# A minibinder against a DUF1643 domain-containing protein, mutation by mutation

Our target is a DUF1643 domain-containing protein from Staphylococcaceae.

Target sequence: MQNIKSTLETEAIFSDDKQHRYLLKKTWDDKKQSIVIITMYPNMAGMLQIDLTTQLIMNKISEMDEYGVIYFVNLYSNITTPINLKHIENSHDKHTDIHIMKAVKEADSVLLAWGSYGKKPLVENRVNDVLDMLKAHSKKISILTNPQTNEIMHPLNPYARKDWTIKPLG

Starting binder, 68 residues: GWKITPEEREEYLRIVRKAAAELFGYNRGVTSLHEVAIAAEEALSNPGHDVDDDDLELLAEEVYNELR

Predicted structure:
Amino acid sequence: MQNIKSTLETEAIFSDDKQHRYLLKKTWDDKKQSIVIITMYPNMAGMLQIDLTTQLIMNKISEMDEYGVIYFVNLYSNITTPINLKHIENSHDKHTDIHIMKAVKEADSVLLAWGSYGKKPLVENRVNDVLDMLKAHSKKISILTNPQTNEIMHPLNPYARKDWTIKPLG
Amino acid sequence: GWKITPEEREEYLRIVRKAAAELFGYNRGVTSLHEVAIAAEEALSNPGHDVDDDDLELLAEEVYNELR
């Protein structure tokens, strides 16, 4: 019989009015590698609530043994980002980009995982703007993908849940 | 109103319902409308299912309210 103890540290950065969550950072071993996960938008309002997407990513990344820190950031940081893309344009600001870049600079690797919403015309310019910001860090950027399509998947995609495949961005 | 035919709507509801039911089966208490919308888009994005944004919102909301 063994008694094993561990800790999970959570840090979150919000706008002053708490309408934006710019960062959710989870640390369980700061001596291991760190990874940024970029998804579409926050799914729940808070720092301690573990939504389904965060839970799935935590389980997948922790299984890999090489990671001990996750930076969760988003294309859109507004906690109430509209699900209808016709209304999405004001769901990010300059601080969204500042915190994406800060996480990318600090972390050992970056995984793009925003899914097929990233191909929609109303999101495509935002994706291109973020990719332009990240181009100096391309060597540490990968995509969550189906190898047959080479498209960026979201972690909730059934294929990704069964077969977590990553490939270098470029 | 809908930009798809009633037959397309029923097919898309079936697809979205299946994807969302998997999420609620994984962890019912933490599945959000935002996540149902993502799963709906991911499930419908295969060739031949380029769904208008208004229709996608309606599909996601209907299924979320049905299963939550």

Everything you'll hear about structures and effects is computed, not measured: the complexes are predicted, and each is judged on its modelled interface.

## E22S and I38L

Our first candidate carries E22S and I38L, and it is predicted to bind the target less tightly than the parent, meaning the best design so far. In the parent, E22 on the binder's first helix forms a salt bridge with target R161. Serine keeps only a hydrogen bond there. On helix 2, I38 sits against target Y41, Y117 and H154, and leucine holds all three while adding M40. Perhaps the lost charge pairing at R161 matters, but nearby E42 also loses contacts with G115 and S116, so neither mutation can be blamed alone. The parent stays.

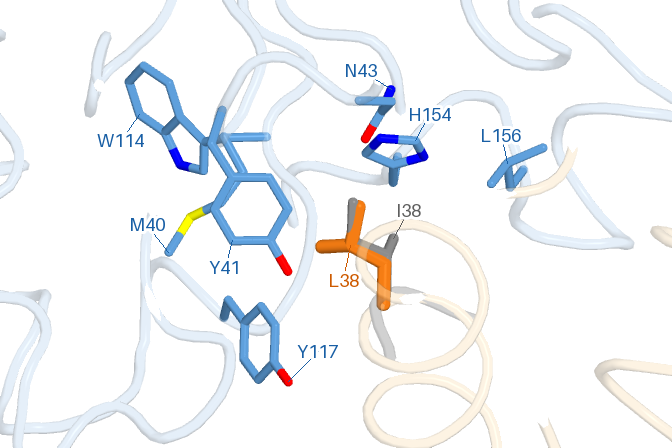
Close-up of I38L, old side chain gray, new one orange and target residues blue, including Y41, Y117 and H154. Only one of the repeated predictions is pictured each time, with dashes for its possible hydrogen bonds; only those that persist from model to model count as bonds in the text.

## H34I and E35Y

Next come two neighbors on helix 2, H34I and E35Y. The interface after this pair is plausibly less stable, so the parent is kept. H34 touches target Y41 and I83, and its side chain hydrogen-bonds to the backbone of T81. Isoleucine keeps only Y41. E35 touches N43, L52 and L156, and its side chain hydrogen-bonds to T53 and to the backbones of L52 and T53. Tyrosine keeps the touching but just one of those bonds, to L52. A likely reason is lost polar pairing, since isoleucine's side chain can't hydrogen-bond at all.

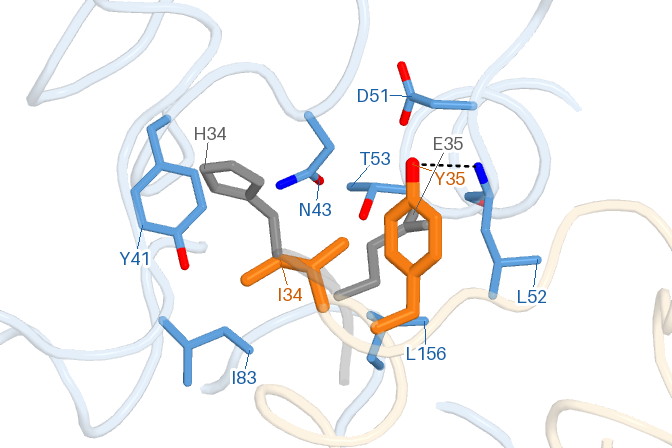
Close-up of H34I and E35Y with target residues Y41, I83, L52 and T53.

## I38Y and V51I

Now I38Y, with V51I in the loop before helix 3. With this pair, predicted binding holds steady, and the parent remains our reference. Y38 gives up target Y41 and Y117, keeps H154, and picks up L156 plus a side-chain hydrogen bond to the backbone of N157. Tyrosine is both aromatic and polar, which may be how it makes up for what it leaves behind. At position 51, the parent's valine uses its backbone to hydrogen-bond to target K120. Isoleucine only grazes that lysine, at no visible cost to the candidate as a whole.

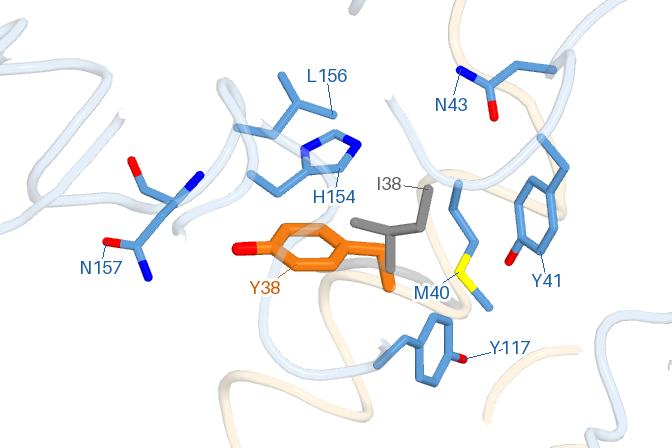
Close-up of I38Y with target residues Y41, Y117, H154, L156 and N157.

## E35L and E41I

This candidate swaps two helix 2 acids for greasy residues, E35L and E41I. Together they are not expected to alter affinity, and the parent is unchanged. That's a surprise if you only count bonds. L35 loses every hydrogen bond the glutamate made, along with L52 and L156, and keeps only N43. I41 loses the hydrogen bond to target S116 but still leans on S116 and Y117, and now reaches K120. Elsewhere, binder L23 gains R161 and F24 gains L52. Those gains may help to balance the books, but the contacts don't really explain the tie.

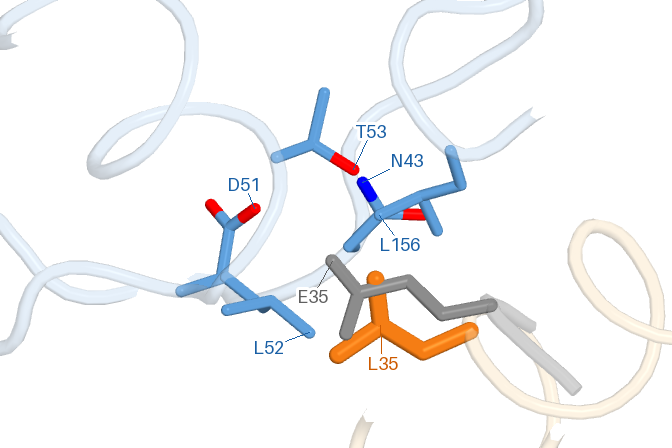
Close-up of E35L with target residues N43, L52, T53 and L156.

## E22K, I38P and E42A

Three mutations at once: E22K, I38P and E42A. In the predictions, this set weakens binding to the target severely, and the parent stands. K22 faces target R161, positive against positive, and the salt bridge is gone. P38 merely skims Y41, Y117 and H154. The parent's E42, also on helix 2, hydrogen-bonds through its side chain to S116 and N157 and to the backbones of S116 and H154. Alanine makes none of those bonds, having no polar group to make them with. Three local losses arrive together, so we can't divide the blame.

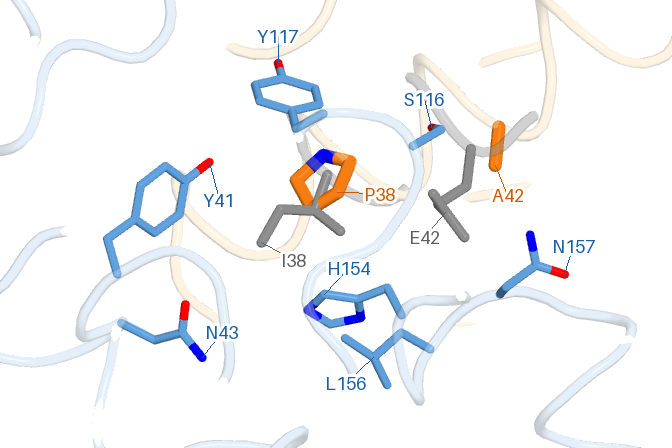
Close-up of I38P and E42A with target residues Y41, Y117, S116, H154 and N157.

## V51F and E57I

Here we have V51F in the loop and E57I on helix 3. This version of the binder is predicted to hold the target about as tightly as the parent, which we keep. F51 brushes K120 without the backbone hydrogen bond. I57 still sits against target I83 and N84, where E57 did, but no longer hydrogen-bonds to N84. Meanwhile, binder Y26 gains contacts with Q55 and L56 and a hydrogen bond to N59. Those extra contacts plausibly offset the losses, although the model doesn't test that separately.

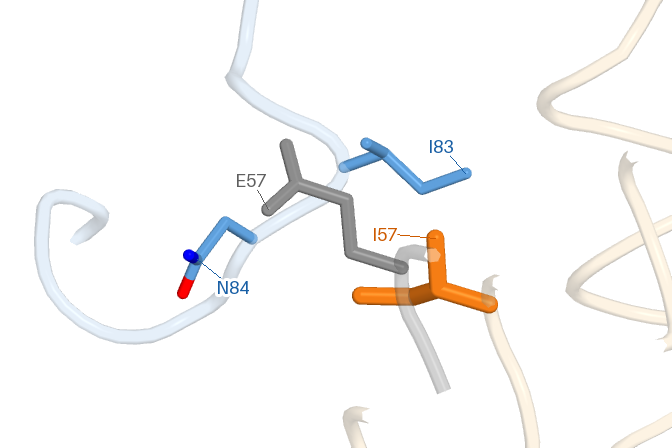
Close-up of E57I with target residues I83 and N84.

## E22P, L23I and V51L

The next set is E22P, L23I and V51L. Its interface with the target is plausibly less stable, so we stay with the parent. P22 has no charge to offer target R161, and the salt bridge disappears. I23 still covers L52 and L156, just as leucine did, so the contact list shows no local damage there. L51 loses its hold on K120. Binder E41 does pick up a salt bridge with that same lysine, but it isn't enough to rescue the set. Loss of charge at position 22 is one possible reason, not an isolated one.

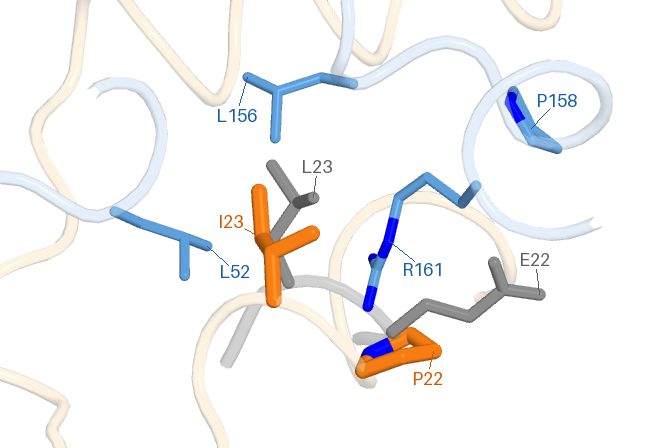
Close-up of E22P and L23I with target residues L52, L156 and R161.

## V30K, E41Q and V51D

Now V30K, E41Q and V51D. With these three, predicted binding weakens, and the parent holds its place. Two of the sites look almost untouched: Q41 keeps its hydrogen bond to target S116 and its contact with Y117, and the new aspartate at 51 keeps the backbone hydrogen bond to K120. The local change is at position 30, in the loop between helices 1 and 2. Valine sits firmly against target D51 and L52, while lysine has only glancing contacts. A charged, flexible side chain is probably a poorer match for L52, but the trial doesn't prove it.

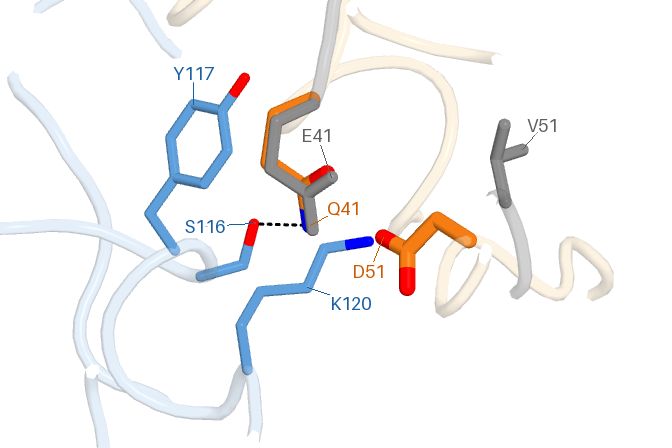
Close-up of E41Q and V51D with target residues S116, Y117 and K120.

## E22Q and E35K

Two acids change here, E22Q and E35K. Together they are predicted to reduce affinity by a large margin, and the parent carries on. Q22 still hydrogen-bonds to target R161, though without the ionic pairing. K35 keeps just one hydrogen bond, to N43. You might have hoped for more, because E35 sits close to target D51, negative near negative, and lysine reverses that charge. Yet no contact with D51 appears. The whole binder also shifts in the model, so this result can't be read as a purely local effect.

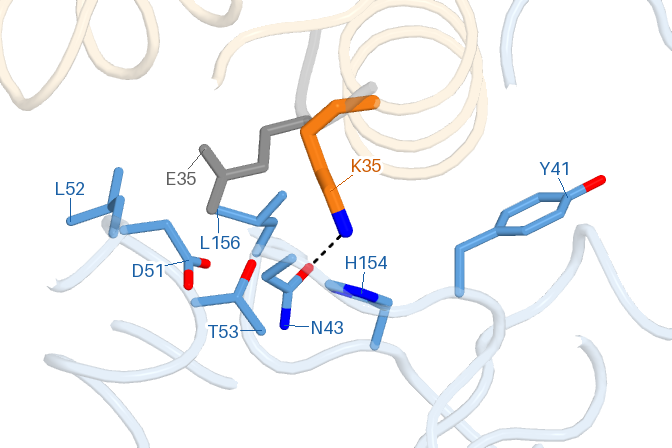
Close-up of E35K with target residues N43, D51, L52, T53 and L156.

## L23F and D53P

Next, L23F on helix 1 and D53P at the start of helix 3. In the predictions, this pair strengthens binding to the target, and the candidate becomes the new parent. F23 keeps L52 and L156 and spreads to L56, N157, P158 and R161, as a larger aromatic side chain plausibly can. P53 gives up the aspartate's salt bridge with K120, keeps L85 and adds K86. Binder E41 now pairs with K120 instead. The E22 salt bridge with R161 is lost, too, and the design improves regardless. Which mutation earns the credit, we can't say.

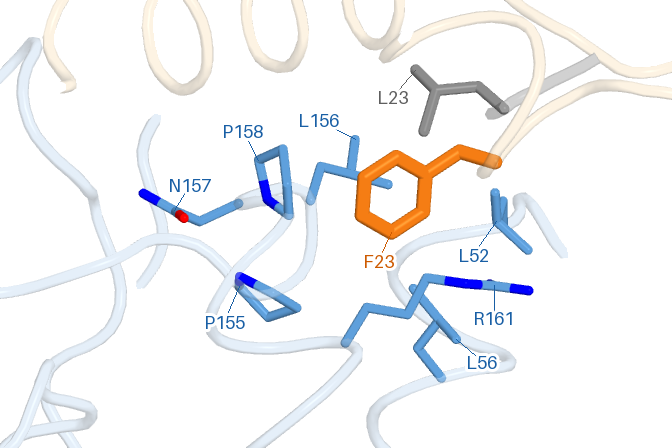
Close-up of L23F with target residues L52, L56, L156, P158 and R161.

## E35F, D52V and E57V

From the new parent, we try E35F, D52V and E57V. This variant is predicted to bind less tightly than the parent, so it is set aside. F35 lies against target N43, L52, T53 and L156, but the glutamate's hydrogen bonds are gone. V52, in the loop before helix 3, loses a salt bridge with K86. V57 still touches I83 and N84, without the hydrogen bond to N84. All three swaps trade an acid for a nonpolar side chain, and the combined loss of polar partners is a reasonable suspect.

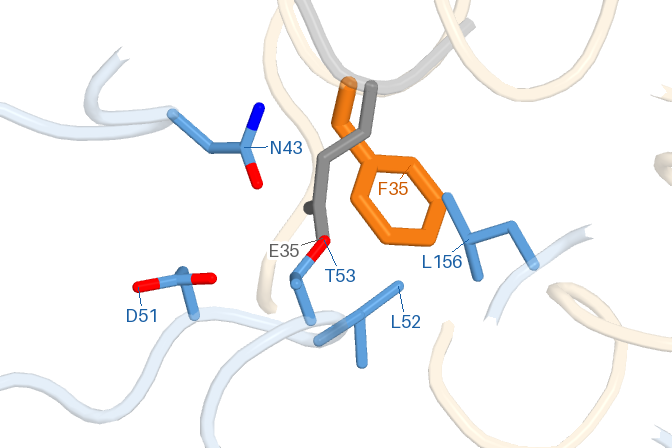
Close-up of E35F with target residues N43, L52, T53 and L156.

## A19I and H34Q

A gentler pair follows: A19I on helix 1 and H34Q on helix 2. The interface is plausibly as stable as before, and the parent doesn't change. I19 is bulkier than alanine and now settles against target P158. Q34 keeps the backbone hydrogen bond to Y41 and the contacts with Y41 and I83, but it drops N43 and the side-chain bond to the backbone of T81. The salt bridge between binder D52 and K86 also goes. Perhaps the extra bulk at 19 pays for these losses.

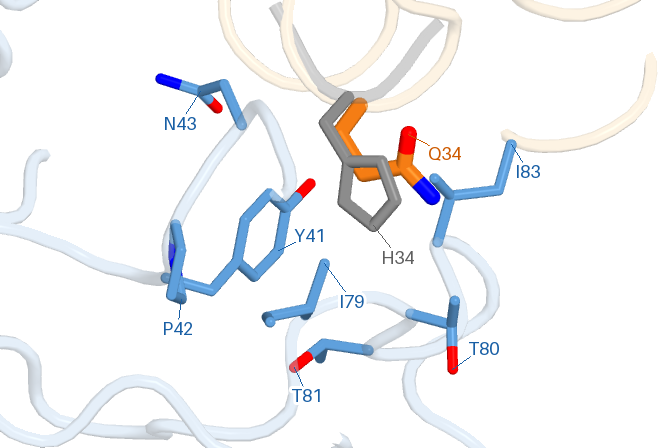
Close-up of H34Q with target residues Y41, N43, T81 and I83.

## L33A, E41V and E42R

Three helix 2 positions change now: L33A, E41V and E42R. With them, predicted binding weakens drastically, and the parent stays. The model no longer places this binder reliably, so there are no new contacts worth reading. What we can name is what was at stake: L33 against target I83, E41 bonded to S116 and K120, and E42 bonded to S116, H154 and N157. Arginine reverses the charge at 42, which could well upset that polar cluster, but all three changes are tangled together.

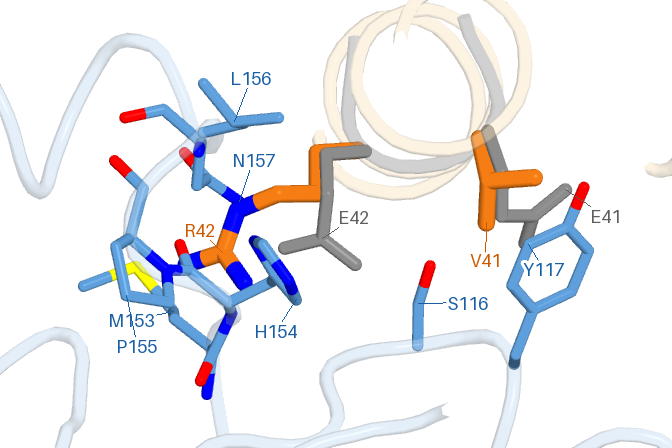
Close-up of E41V and E42R, the variant laid onto the earlier design's pose, with target residues S116, Y117, H154 and N157.

## E35R, E42P and D52Q

This candidate combines E35R, E42P and D52Q. The set is expected to reduce affinity heavily, and we return to the parent. Again, the predicted placement is too uncertain to interpret. The parent's E35 bonds around L52 and T53, its E42 around S116, H154 and N157, and its D52 pairs with K86. Proline has no polar side-chain group to replace the glutamate at 42, and that may contribute. Arginine at 35 would put a positive charge near D51, but the model gives no sign of a benefit.

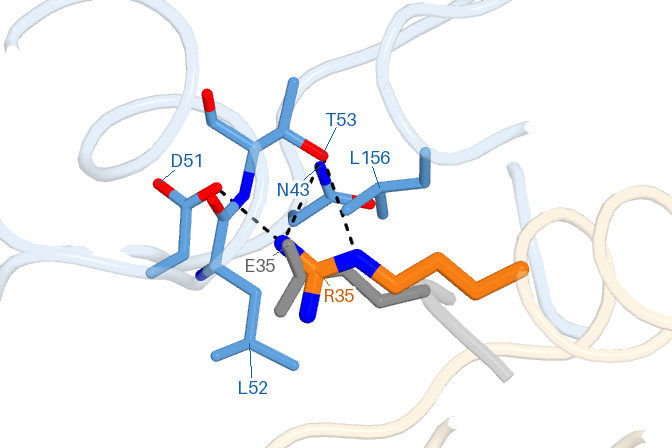
Close-up of E35R with target residues N43, D51, L52, T53 and L156.

## F24R, E35Y and E42K

Now F24R on helix 1, with E35Y and E42K on helix 2. In the predictions, these mutations greatly weaken binding to the target, and the parent is retained. Here, too, the model can't settle the binder with any confidence. In the parent, F24 rests against target L52 and L156, a greasy spot where a charged arginine is likely to be unwelcome. E42K also turns a negative side chain positive where the glutamate had bonded to S116, H154 and N157. The separate contributions remain unknown.

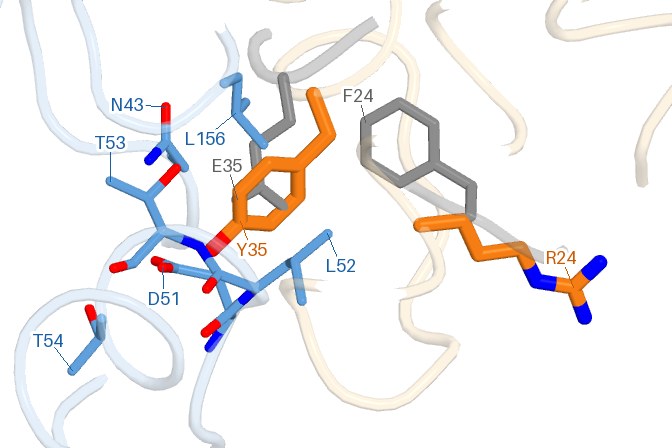
Close-up of F24R and E35Y, the variant laid onto the earlier design's pose, with target residues L52, T53 and L156.

## F23L, H34S and E41N

Our next set is F23L, H34S and E41N. This version is predicted to bind the target more tightly than the parent, and it takes over that role. L23 returns to the smaller footprint on L52 and L156. S34 keeps its backbone hydrogen bond to Y41 and adds a side-chain bond to N43. N41 hydrogen-bonds to S116 and K120, with its backbone joining in at S116. On helix 1, Y26 gains L52 and N59, and nearby N27 gains Q55. Short polar side chains at 34 and 41 plausibly suit these polar neighbors, but the three mutations were never separated.

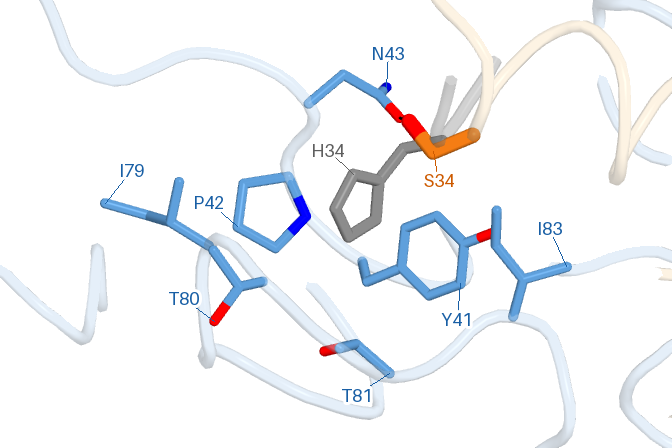
Close-up of H34S with target residues Y41, N43, T81 and I83.

## P53E and L56I

On helix 3 we now try P53E and L56I. The interface is plausibly less stable, and the parent is kept. P53 sits against target N84 and L85, while glutamate only skims L85 and L122. L56 rests on Y117, and isoleucine loosens that contact. Binder D54 gains a salt bridge with K86, but the backbone hydrogen bonds from S34 to Y41 and from E42 to S116 are lost. A charged side chain is probably less at home beside L85 than proline is.

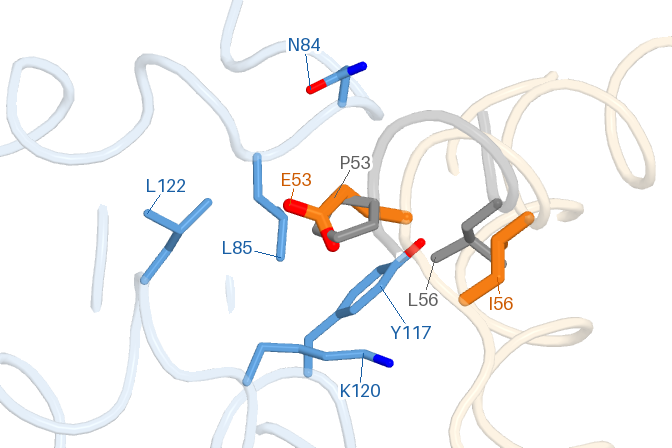
Close-up of P53E and L56I with target residues N84, L85, Y117 and K120.

## V30P and E42A

The next pair is V30P in the loop and E42A on helix 2. With both in place, predicted binding weakens dramatically, and the parent survives. P30 loses V30's contact with target L52. A42 touches L156 and N157 but forms none of the glutamate's hydrogen bonds, which its plain side chain cannot replace. The contacts Y26 and N27 made with the target vanish as well. Notice that E22 regains its salt bridge with R161, and the candidate still falls far behind.

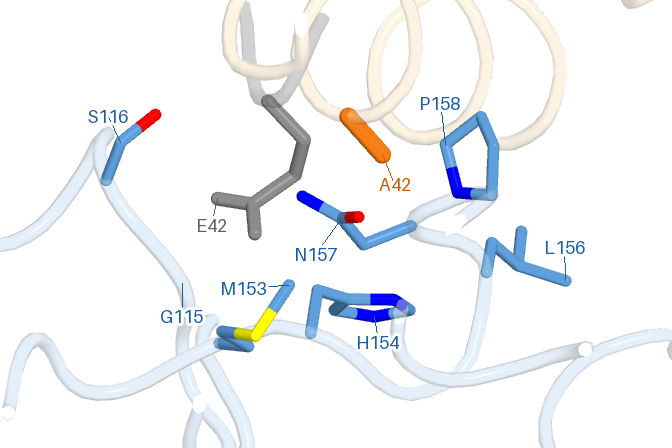
Close-up of E42A with target residues S116, H154, L156 and N157.

## A37P, E42D and H49Y

Here we have A37P, E42D and H49Y. The trio is expected to reduce affinity severely, so the parent is not replaced. D42 keeps the glutamate's hydrogen bonds to S116, H154 and N157 but touches less of the surface around them. Residue 49 sits in a loop away from the target, before and after. P37 moves from I83 to L85, and L33 loses I83. Proline is a poor fit inside a helix because its backbone lacks the usual hydrogen-bonding hydrogen, which makes A37P a suspect, though not an isolated one.

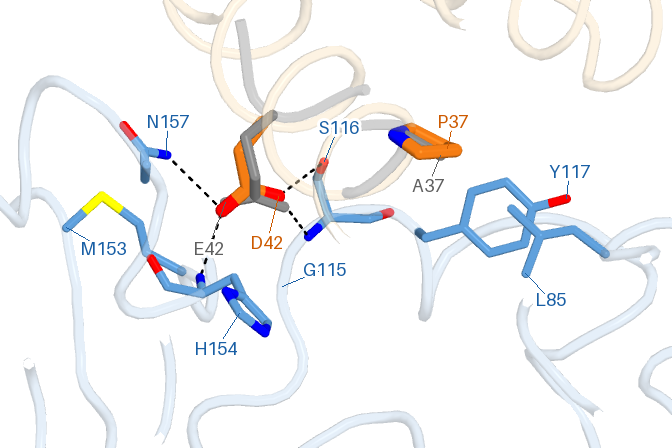
Close-up of A37P and E42D with target residues L85, S116, H154 and N157.

## The final design

The overall best is the parent we've just kept. It differs from the start by H34S, E41N and D53P, and it is predicted to bind far better.

Final binder sequence: GWKITPEEREEYLRIVRKAAAELFGYNRGVTSLSEVAIAANEALSNPGHDVDPDDLELLAEEVYNELR

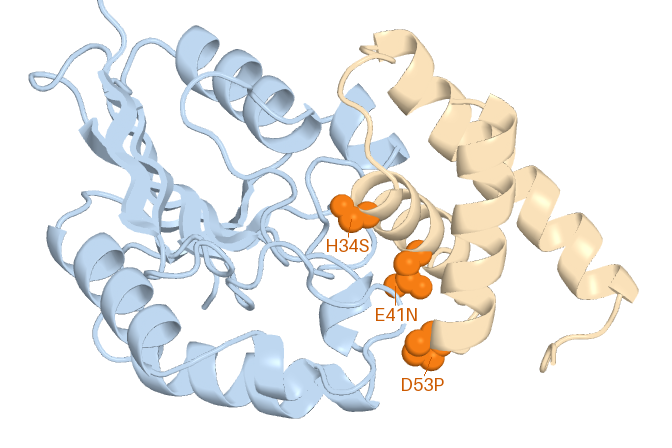
The whole final complex, target pale blue and binder pale orange, with the side chains that differ from the start as orange spheres.

## What this target wants from a binder

The predictions favor a helix 2 rich in precise polar contacts. Keep glutamate at 42, facing S116, H154 and N157: every set that replaced it fell far behind, even with aspartate, though never as a single change. Glutamate also looks best at 35, near N43, L52 and T53. Leucine was tolerated there in one pair, while sets with lysine or arginine did very badly. Small polar residues suit 34 and 41, where serine and asparagine arrived with a gain.

Around these, the target wants greasy side chains: leucine at 23 and phenylalanine at 24 near L52 and L156, valine at 30 by L52, leucine at 33 and alanine at 37 by I83, and isoleucine at 38 against Y41 and Y117. Phenylalanine at 23 and tyrosine at 38 also look workable. On helix 3, proline at 53 suits N84 and L85, and leucine at 56 suits Y117.

Avoid proline at 30, 37, 38 and 42, where every set containing it did far worse, and avoid positive charge at 35 and 42. Don't lean too hard on the salt bridge from E22 to R161, either: a design improved without it, and another failed to recover with it. Most of these mutations traveled in company, so treat each lesson as a lead to test one change at a time.